# Successive variants of a minibinder against an archaeal sterol carrier protein

The target was a sterol carrier protein from Archaea, possibly one domain of the full protein.

Target sequence: MDKIEELVEKFNKRSSEDRKLYDDIKDLRRKIFINFKDNGKYYFYLENGKLAFVDPFDKPDIEIELEKDTFDKILNKELDALTAYITKKIIVRASLRDKLLISDLLK

Starting binder sequence, 71 residues: QEEEEDEIEELLIASMNKYPDDERFLSALLREFLSDPSISEEDKRYFVEYIGRKFPGNRQIREIVAEFLNQ

The predicted pose of the binder on its target:
């Protein structure tokens, strides 16, 4: 299973099992774009506490840009996501609210 | 450019997650964030309310929050 597919499955499983997380995000609607600079572009919609792959769109609410290897290392716990963020291995373009939401999800 | 303007924001976000118990460090970063003219008042207010709720036992942060909301 590719790590991007694993991310979606892990997120949805956690959302279905963690009432506090679900309650925090159930009313959010977000267009999410992940750009792997060397591997491809992936588009998602967050709605009703569920993350799903969708067809391409132009105006993301959240854009995340990184190398695929960096992403894989983060999911494998080989690289700390916050370290990658501070050292610019991950670029996040989002509102402050959404950046804070993302940071809370890393716990 | 824009990323450079966000450097204190990024550092504060990362530090409150990596060093949640370093009260002096977090309060110093919060003061730097709030003094940054490139950050909108709307974002400053949002972050102040957020960090105050996240660290209710951090007295220095509570004092900074109170100062900001009284100006």
């Amino acid at each position: 299973m590719d790590k991007i597919e694993e991310l979606v499955e892990k997120f949805n499983k956690r959302s279905s099992e963690d009432r506090k997380l679900y309650d925090d995000i159930k009313d959010l609607r977000r267009k999410i774009f992940i750009n792997f600079k060397d591997n491809g572009k992936y588009y998602f919609y967050l709605e009703n506490g569920k993350l799903a792959f969708v067809d391409p769109f132009d105006k993301p609410d959240i854009e995340i840009e990184l190398e695929k290897d960096t992403f894989d290392k983060i999911l494998n716990k080989e690289l700390d996501a916050l370290t990658a963020y501070i050292t610019k291995k991950i670029i996040v373009r989002a509102s402050l609210r959404d950046k804070l939401l993302i940071s809370d999800l890393l716990k | 450019q824009e990323e450079e303007e966000d450097e204190i924001e990024e550092l504060l976000i990362a530090s409150m997650n990596k060093y949640p118990d370093d009260e002096r460090f977090l309060s110093a970063l919060l003061r730097e964030f709030l003094s940054d003219p490139s950050i909108s008042e709307e974002d400053k207010r949002y972050f102040v309310e957020y960090i105050g709720r996240k660290f209710p036992g951090n007295r220095q942060i509570r004092e900074i929050v109170a100062e900001f909301l009284n100006q």

Every structure and every effect on binding described here was computed by a structural model; the effects are likely, but none has been verified by measurement.

## 1. A14E and K54R

The variant carrying A14E (helix 1) and K54R (helix 3) was built from the starting binder, the first parent sequence. Toward the target, it was predicted to be much the weaker binder, and neither replacement was kept. In the parent, K54 formed a salt bridge with target D104, although target K107 lay close by with the same charge. R54 lost the bridge and kept the unfavorable neighbor. E14 rested on target I86, an apolar surface that probably offers little to a carboxylate. Elsewhere, binder K18 lost its salt bridge with target D80, while binder F33 gained contact with L96.

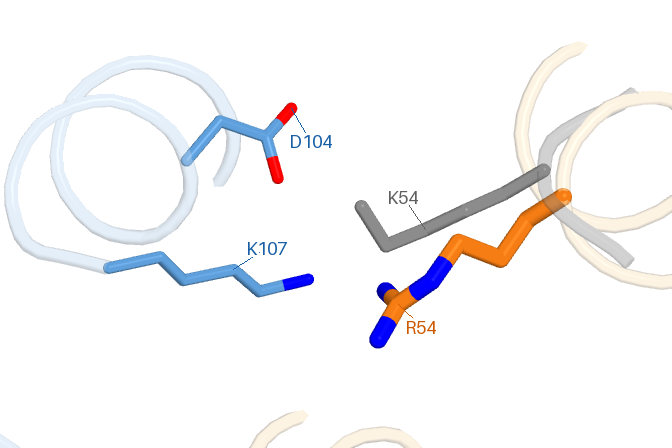
Close-up of K54R, with the old side chain in gray, the new one in orange and target residues D104 and K107 in blue. Here and below, any dashes link polar atoms that lie close in one sampled model; the discussion ignores those that don't recur across predictions.

## 2. E2T and Y50H

With E2T (N-terminal loop) and Y50H (helix 3) applied, binding to the target was presumably much reduced, and the parent sequence stood. E2 had made no lasting contact. Y50 had lain against target L100 and hydrogen-bonded to target D104. The model could not place the variant reliably, so its new contacts cannot be read. Histidine is smaller and more polar than tyrosine, which may have cost apolar contact at L100.

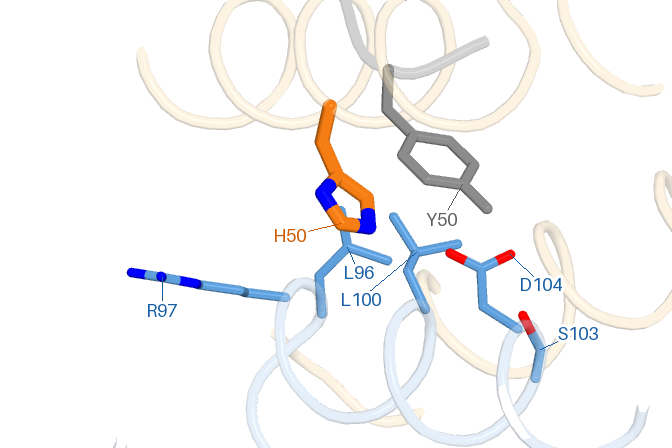
Close-up of Y50H, laid onto the earlier pose, with target residues L96, R97, L100, S103 and D104.

## 3. E10D and Y46P

The variant with E10D (helix 1) and Y46P (helix 3) was expected to associate with the target far less readily than the parent sequence, which was retained. E10 had covered target Y85 and formed a salt bridge with target K88; Y46 had spanned target L96, R97 and L100. No dependable pose was obtained for the variant. Proline disfavors helix interiors and lacks the aromatic ring, so Y46P was probably damaging, though the pairing leaves the share of E10D unknown.

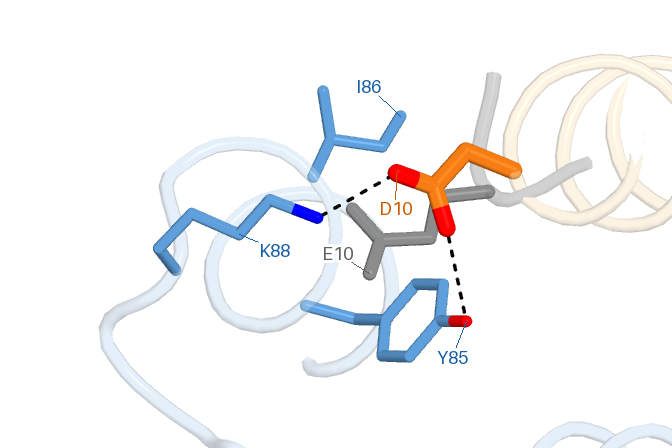
Close-up of E10D, with target residues Y85, I86 and K88.

## 4. D6N and I13A

Were the binder to take on D6N (N-terminal loop) and I13A (helix 1), the expected result would be a large loss of binding; the parent sequence was unchanged. D6 had no lasting contact with the target, whereas I13 sat against target L100. The variant's placement was uncertain. Alanine is apolar but much smaller than isoleucine, and the lost bulk may have left L100 poorly covered.

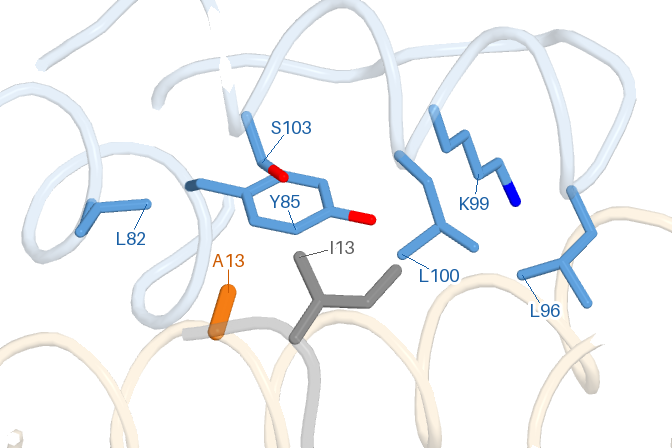
Close-up of I13A, laid onto the earlier pose, with target residues L82, Y85, L96, K99, L100 and S103.

## 5. N17A and Y46D

The variant with N17A (helix 1) and Y46D (helix 3) was built from the same parent sequence. Toward the target, it was predicted to be much the weaker binder, and it was set aside. N17 had touched target L82, and Y46 had covered L96, R97 and L100. The pose was again unreliable. Aspartate could in principle attract R97, but it is small and charged, and probably a poor substitute for an aromatic ring beside two leucines.

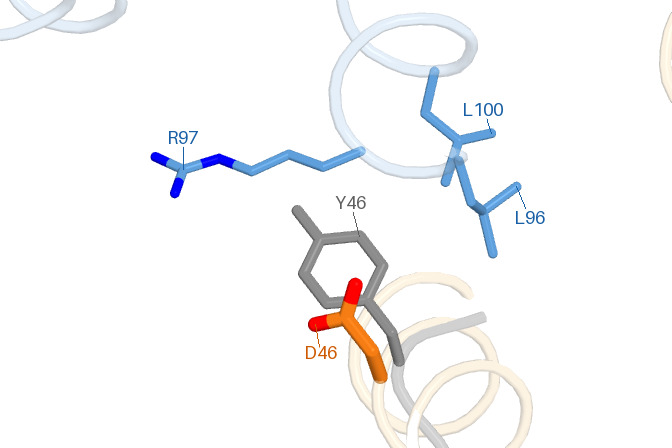
Close-up of Y46D, laid onto the earlier pose, with target residues L96, R97 and L100.

## 6. E2V and D43N

With E2V (N-terminal loop) and D43N (helix 3) applied, binding to the target was presumably maintained, and the parent sequence was left as it was. Residue 2 lacked a lasting contact both before and after. Residue 43 rested on target L96 as aspartate and did so again as asparagine. The two side chains are nearly the same size, which may be why the loss of charge mattered little here.

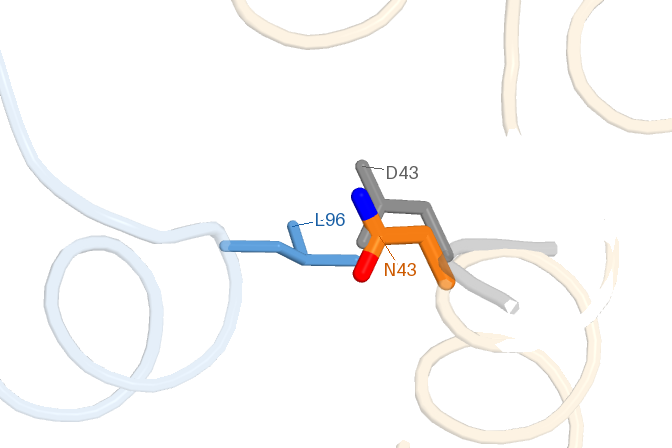
Close-up of D43N, with target residue L96.

## 7. E2Q and M16L

The variant with E2Q (N-terminal loop) and M16L (helix 1) was expected to associate with the target far less readily than the parent sequence, which was retained. E2 had no lasting contact, and M16 only grazed target L100 and S103. The variant could not be placed with confidence. These slight contacts do not explain so large a predicted loss, and the pair does not show which replacement caused it.

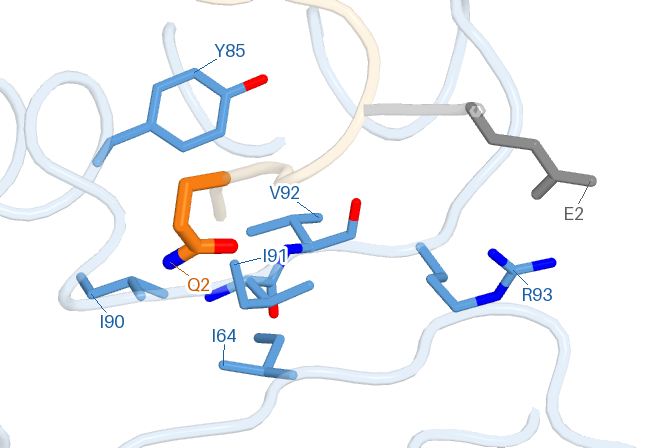
Close-up of E2Q, laid onto the earlier pose, with target residues I64, Y85, I90, I91, V92 and R93.

## 8. L11F and K54Q

Were the binder to take on L11F (helix 1) and K54Q (helix 3), the expected result would be a large loss of binding; neither replacement was carried forward. L11 had lain against target I86, and K54 had bridged to target D104. The variant's pose was not trustworthy. Glutamine is uncharged and cannot form that salt bridge, which may have contributed, as may the bulkier ring at position 11.

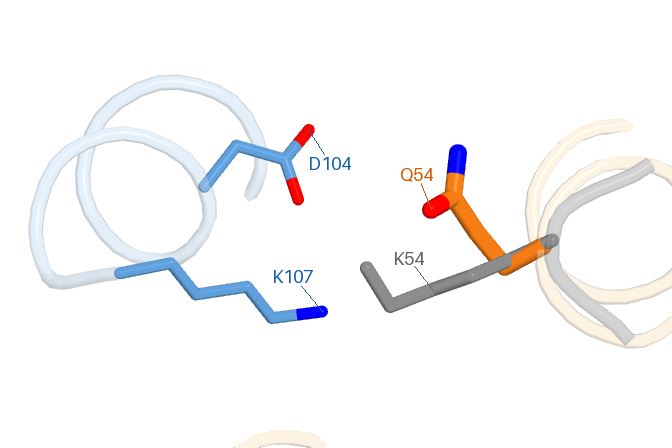
Close-up of K54Q, laid onto the earlier pose, with target residues D104 and K107.

## 9. Y19H and F47L

The variant with Y19H (the loop after helix 1) and F47L (helix 3) was built from the unchanged parent sequence. Toward the target, it was predicted to be much the weaker binder, and it was not kept. Y19 had no lasting contact with the target, while F47 was set against target L96 and L100. No reliable pose resulted. Leucine is apolar but lacks the aromatic ring, so coverage of the two leucines may have shrunk.

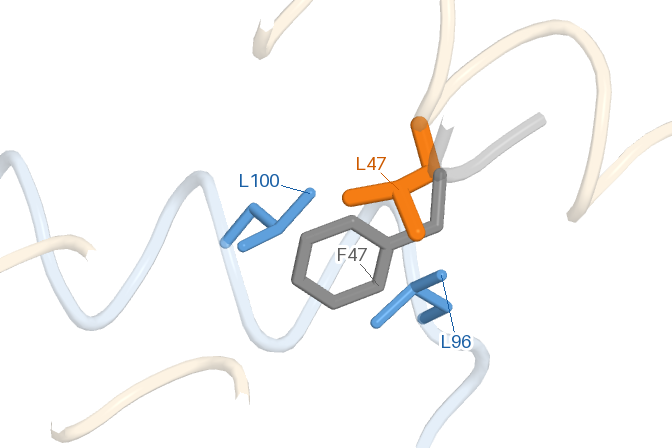
Close-up of F47L, with target residues L96 and L100.

## 10. E10A and D36S

With E10A (helix 1) and D36S (a loop) applied, binding to the target was presumably enhanced, and both replacements were carried into a new parent sequence. E10 had touched target Y85 and bridged to target K88. A10 kept the contact with Y85 but gave up the salt bridge. Residue 36 had no lasting contact in either form. The contacts therefore do not explain the gain, and the two replacements were not separated.

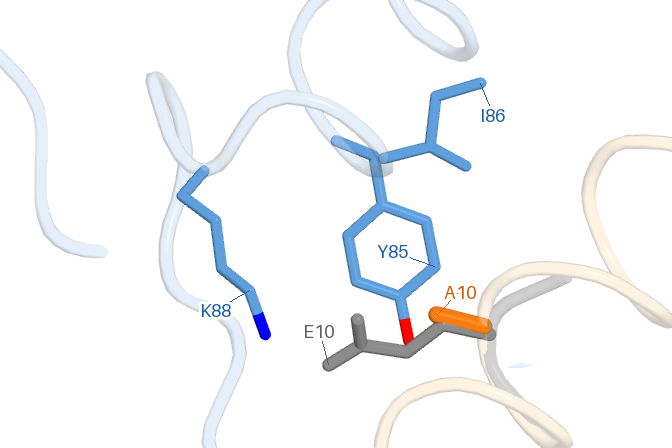
Close-up of E10A, with target residues Y85, I86 and K88.

## 11. N17W and F47V

The variant with N17W (helix 1) and F47V (helix 3) was expected to associate with the target far less readily than the new parent sequence, which was retained. W17 kept the contact of N17 with target L82 and added L106 and K107. V47 held target L96 but lost L100. Binder A14 and F33 also gained contacts, with I86 and L96 respectively. The smaller, non-aromatic valine may have cost more than these additions returned.

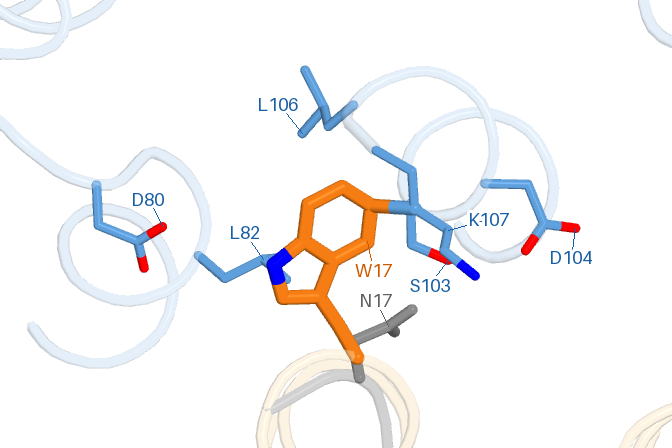
Close-up of N17W, with target residues D80, L82, S103, D104, L106 and K107.

## 12. E7D and E9T

Were the binder to take on E7D and E9T, both in helix 1, the expected result would be no real change in binding; the parent sequence stood. E7 had only grazed target K88, whereas D7 formed a salt bridge with it. E9 had lain against target L96 and bridged to target K99; T9, which is uncharged, lost the bridge and merely brushed L96. Binder E5 moved against K99. One ionic contact gained for one lost may account for the balance.

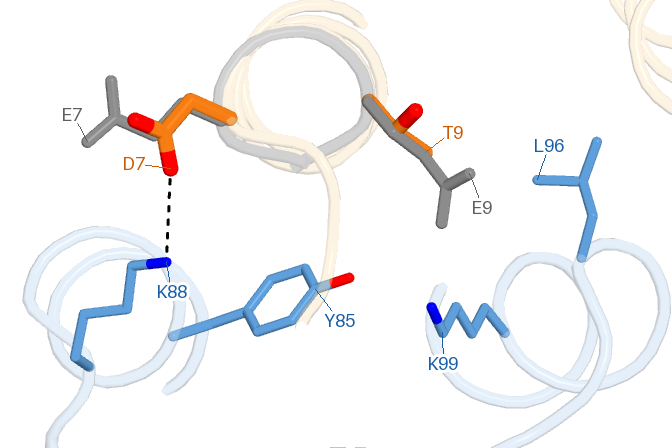
Close-up of E9T and E7D, with target residues Y85, K88, L96 and K99.

## 13. I13R and K18R

The variant with I13R and K18R, both in helix 1, was built from the parent sequence that carried A10 and S36. Toward the target, it was predicted to be much the weaker binder, and it was discarded. I13 had covered target L100; K18 had touched target L82 and bridged to target D80. The pose was unreliable. K18R preserved the positive charge, whereas I13R set a charge against a leucine, a likely but unproven source of the loss.

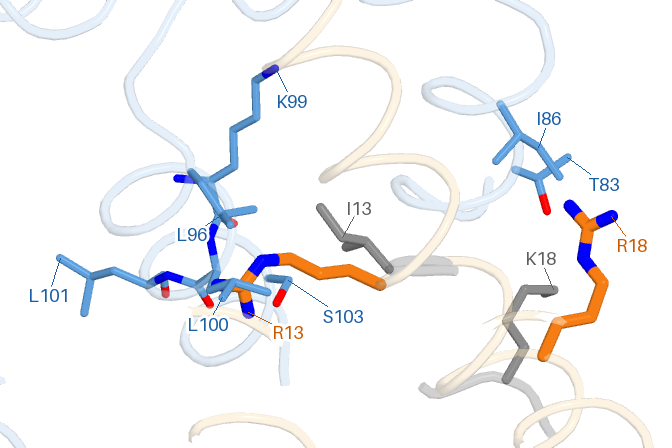
Close-up of K18R and I13R, laid onto the earlier pose, with target residues T83, I86, L96, K99, L100, L101 and S103.

## 14. A10F and I13Q

With A10F and I13Q (both helix 1) applied, binding to the target was presumably much reduced, and the parent sequence was kept. A10 had rested on target Y85, and I13 on target L100. The model gave no dependable placement. Glutamine is polar and suits L100 poorly, while phenylalanine may have been too large for the space filled by alanine; the pair cannot apportion the loss.

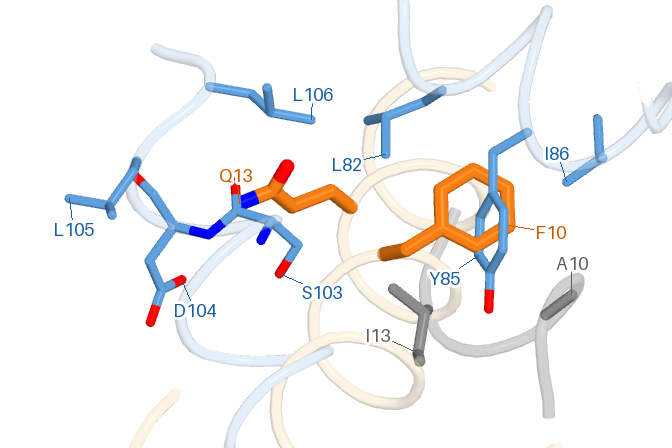
Close-up of A10F and I13Q, laid onto the earlier pose, with target residues L82, Y85, I86, S103, D104, L105 and L106.

## 15. K18H and D43N

The variant with K18H (helix 1) and D43N (helix 3) was expected to associate with the target more readily than the parent sequence, and both replacements were carried forward. H18 kept the contact with target L82 and exchanged the salt bridge to target D80 for a hydrogen bond. N43 stayed against target L96, as D43 had. Histidine can serve both a polar and an apolar neighbor, but so could lysine, and the contacts do not account for the gain.

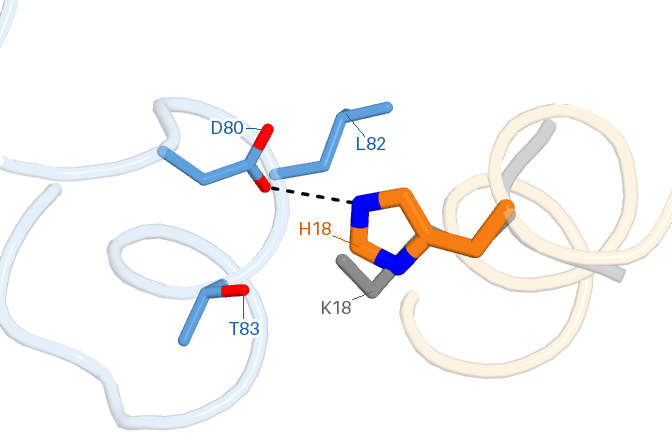
Close-up of K18H, with target residues D80, L82 and T83.

## 16. E5Q and Y50R

Were the binder to take on E5Q (N-terminal loop) and Y50R (helix 3), the expected result would be a large loss of binding; the parent sequence, now with H18 and N43, was unchanged. E5 had no lasting contact. Y50 had lain against target L100 and hydrogen-bonded to target D104. The variant's pose was uncertain. Arginine might attract D104, but it lacks the aromatic ring that covered L100.

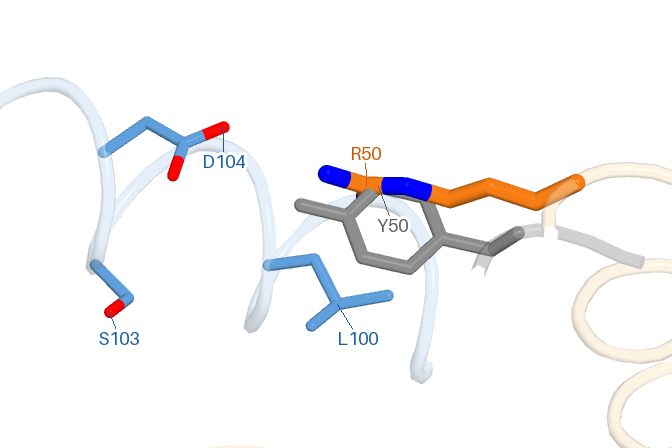
Close-up of Y50R, with target residues L100, S103 and D104.

## 17. E7R and R31E

The variant with E7R (helix 1) and R31E (helix 2) was built from that same parent sequence. Toward the target, it was predicted to be the weaker binder, by a plain margin, and it was not adopted. E7 had formed a salt bridge with target K88; R7 had no lasting contact, probably because the two positive charges repel. Residue 31 touched nothing on the target in either form. Binder D6 gained a salt bridge with target K99, which evidently did not compensate.

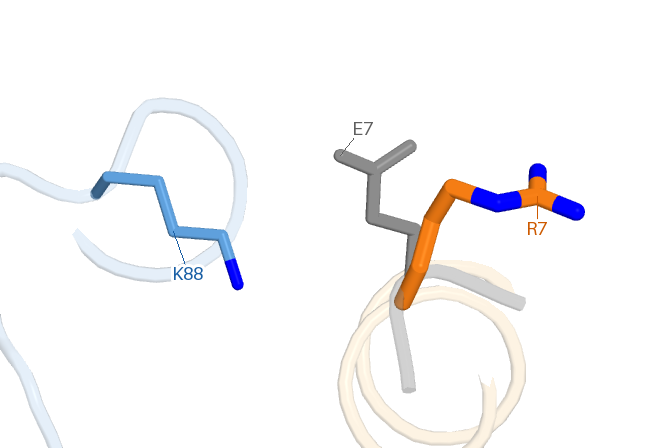
Close-up of E7R, with target residue K88.

## The final design and what the target favors

The best predicted binder was the variant from section 15, which differs from the starting binder by E10A, K18H, D36S and D43N.

Final binder sequence: QEEEEDEIEALLIASMNHYPDDERFLSALLREFLSSPSISEENKRYFVEYIGRKFPGNRQIREIVAEFLNQ

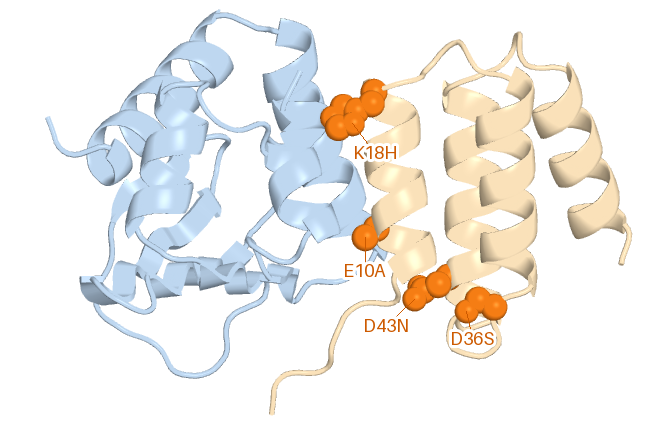
The whole final complex, with the target in pale blue, the binder in pale orange and the side chains that differ from the start shown as orange spheres.

The predictions favor a binder that covers the target's leucine-rich helical surface, chiefly L96 and L100, and places matched charges around it. On helix 3, positions 46, 47 and 50 carried aromatic side chains, and every replacement tried there coincided with a large predicted loss. On helix 1, position 13 appeared to need a bulky apolar residue: alanine, arginine and glutamine all fared badly. Each of these replacements came with another, so the pattern is suggestive rather than proven.

At the rim, lysine at position 54 seemed preferable to arginine or glutamine opposite D104. An acidic residue at position 7 suited K88, while arginine did not. Position 9 tolerated threonine when aspartate at position 7 supplied a new ionic contact. Position 10 appeared to favor small alanine over glutamate, and position 18 histidine over lysine, though both gains came from paired replacements. Asparagine was acceptable at position 43, and at position 17 it was the safer choice over alanine or tryptophan.

The predictions advise against proline within helix 3, charged or polar groups facing L96 and L100, and positive charge beside K88. They also caution that added contacts alone, as with N17W, need not bring stronger predicted binding.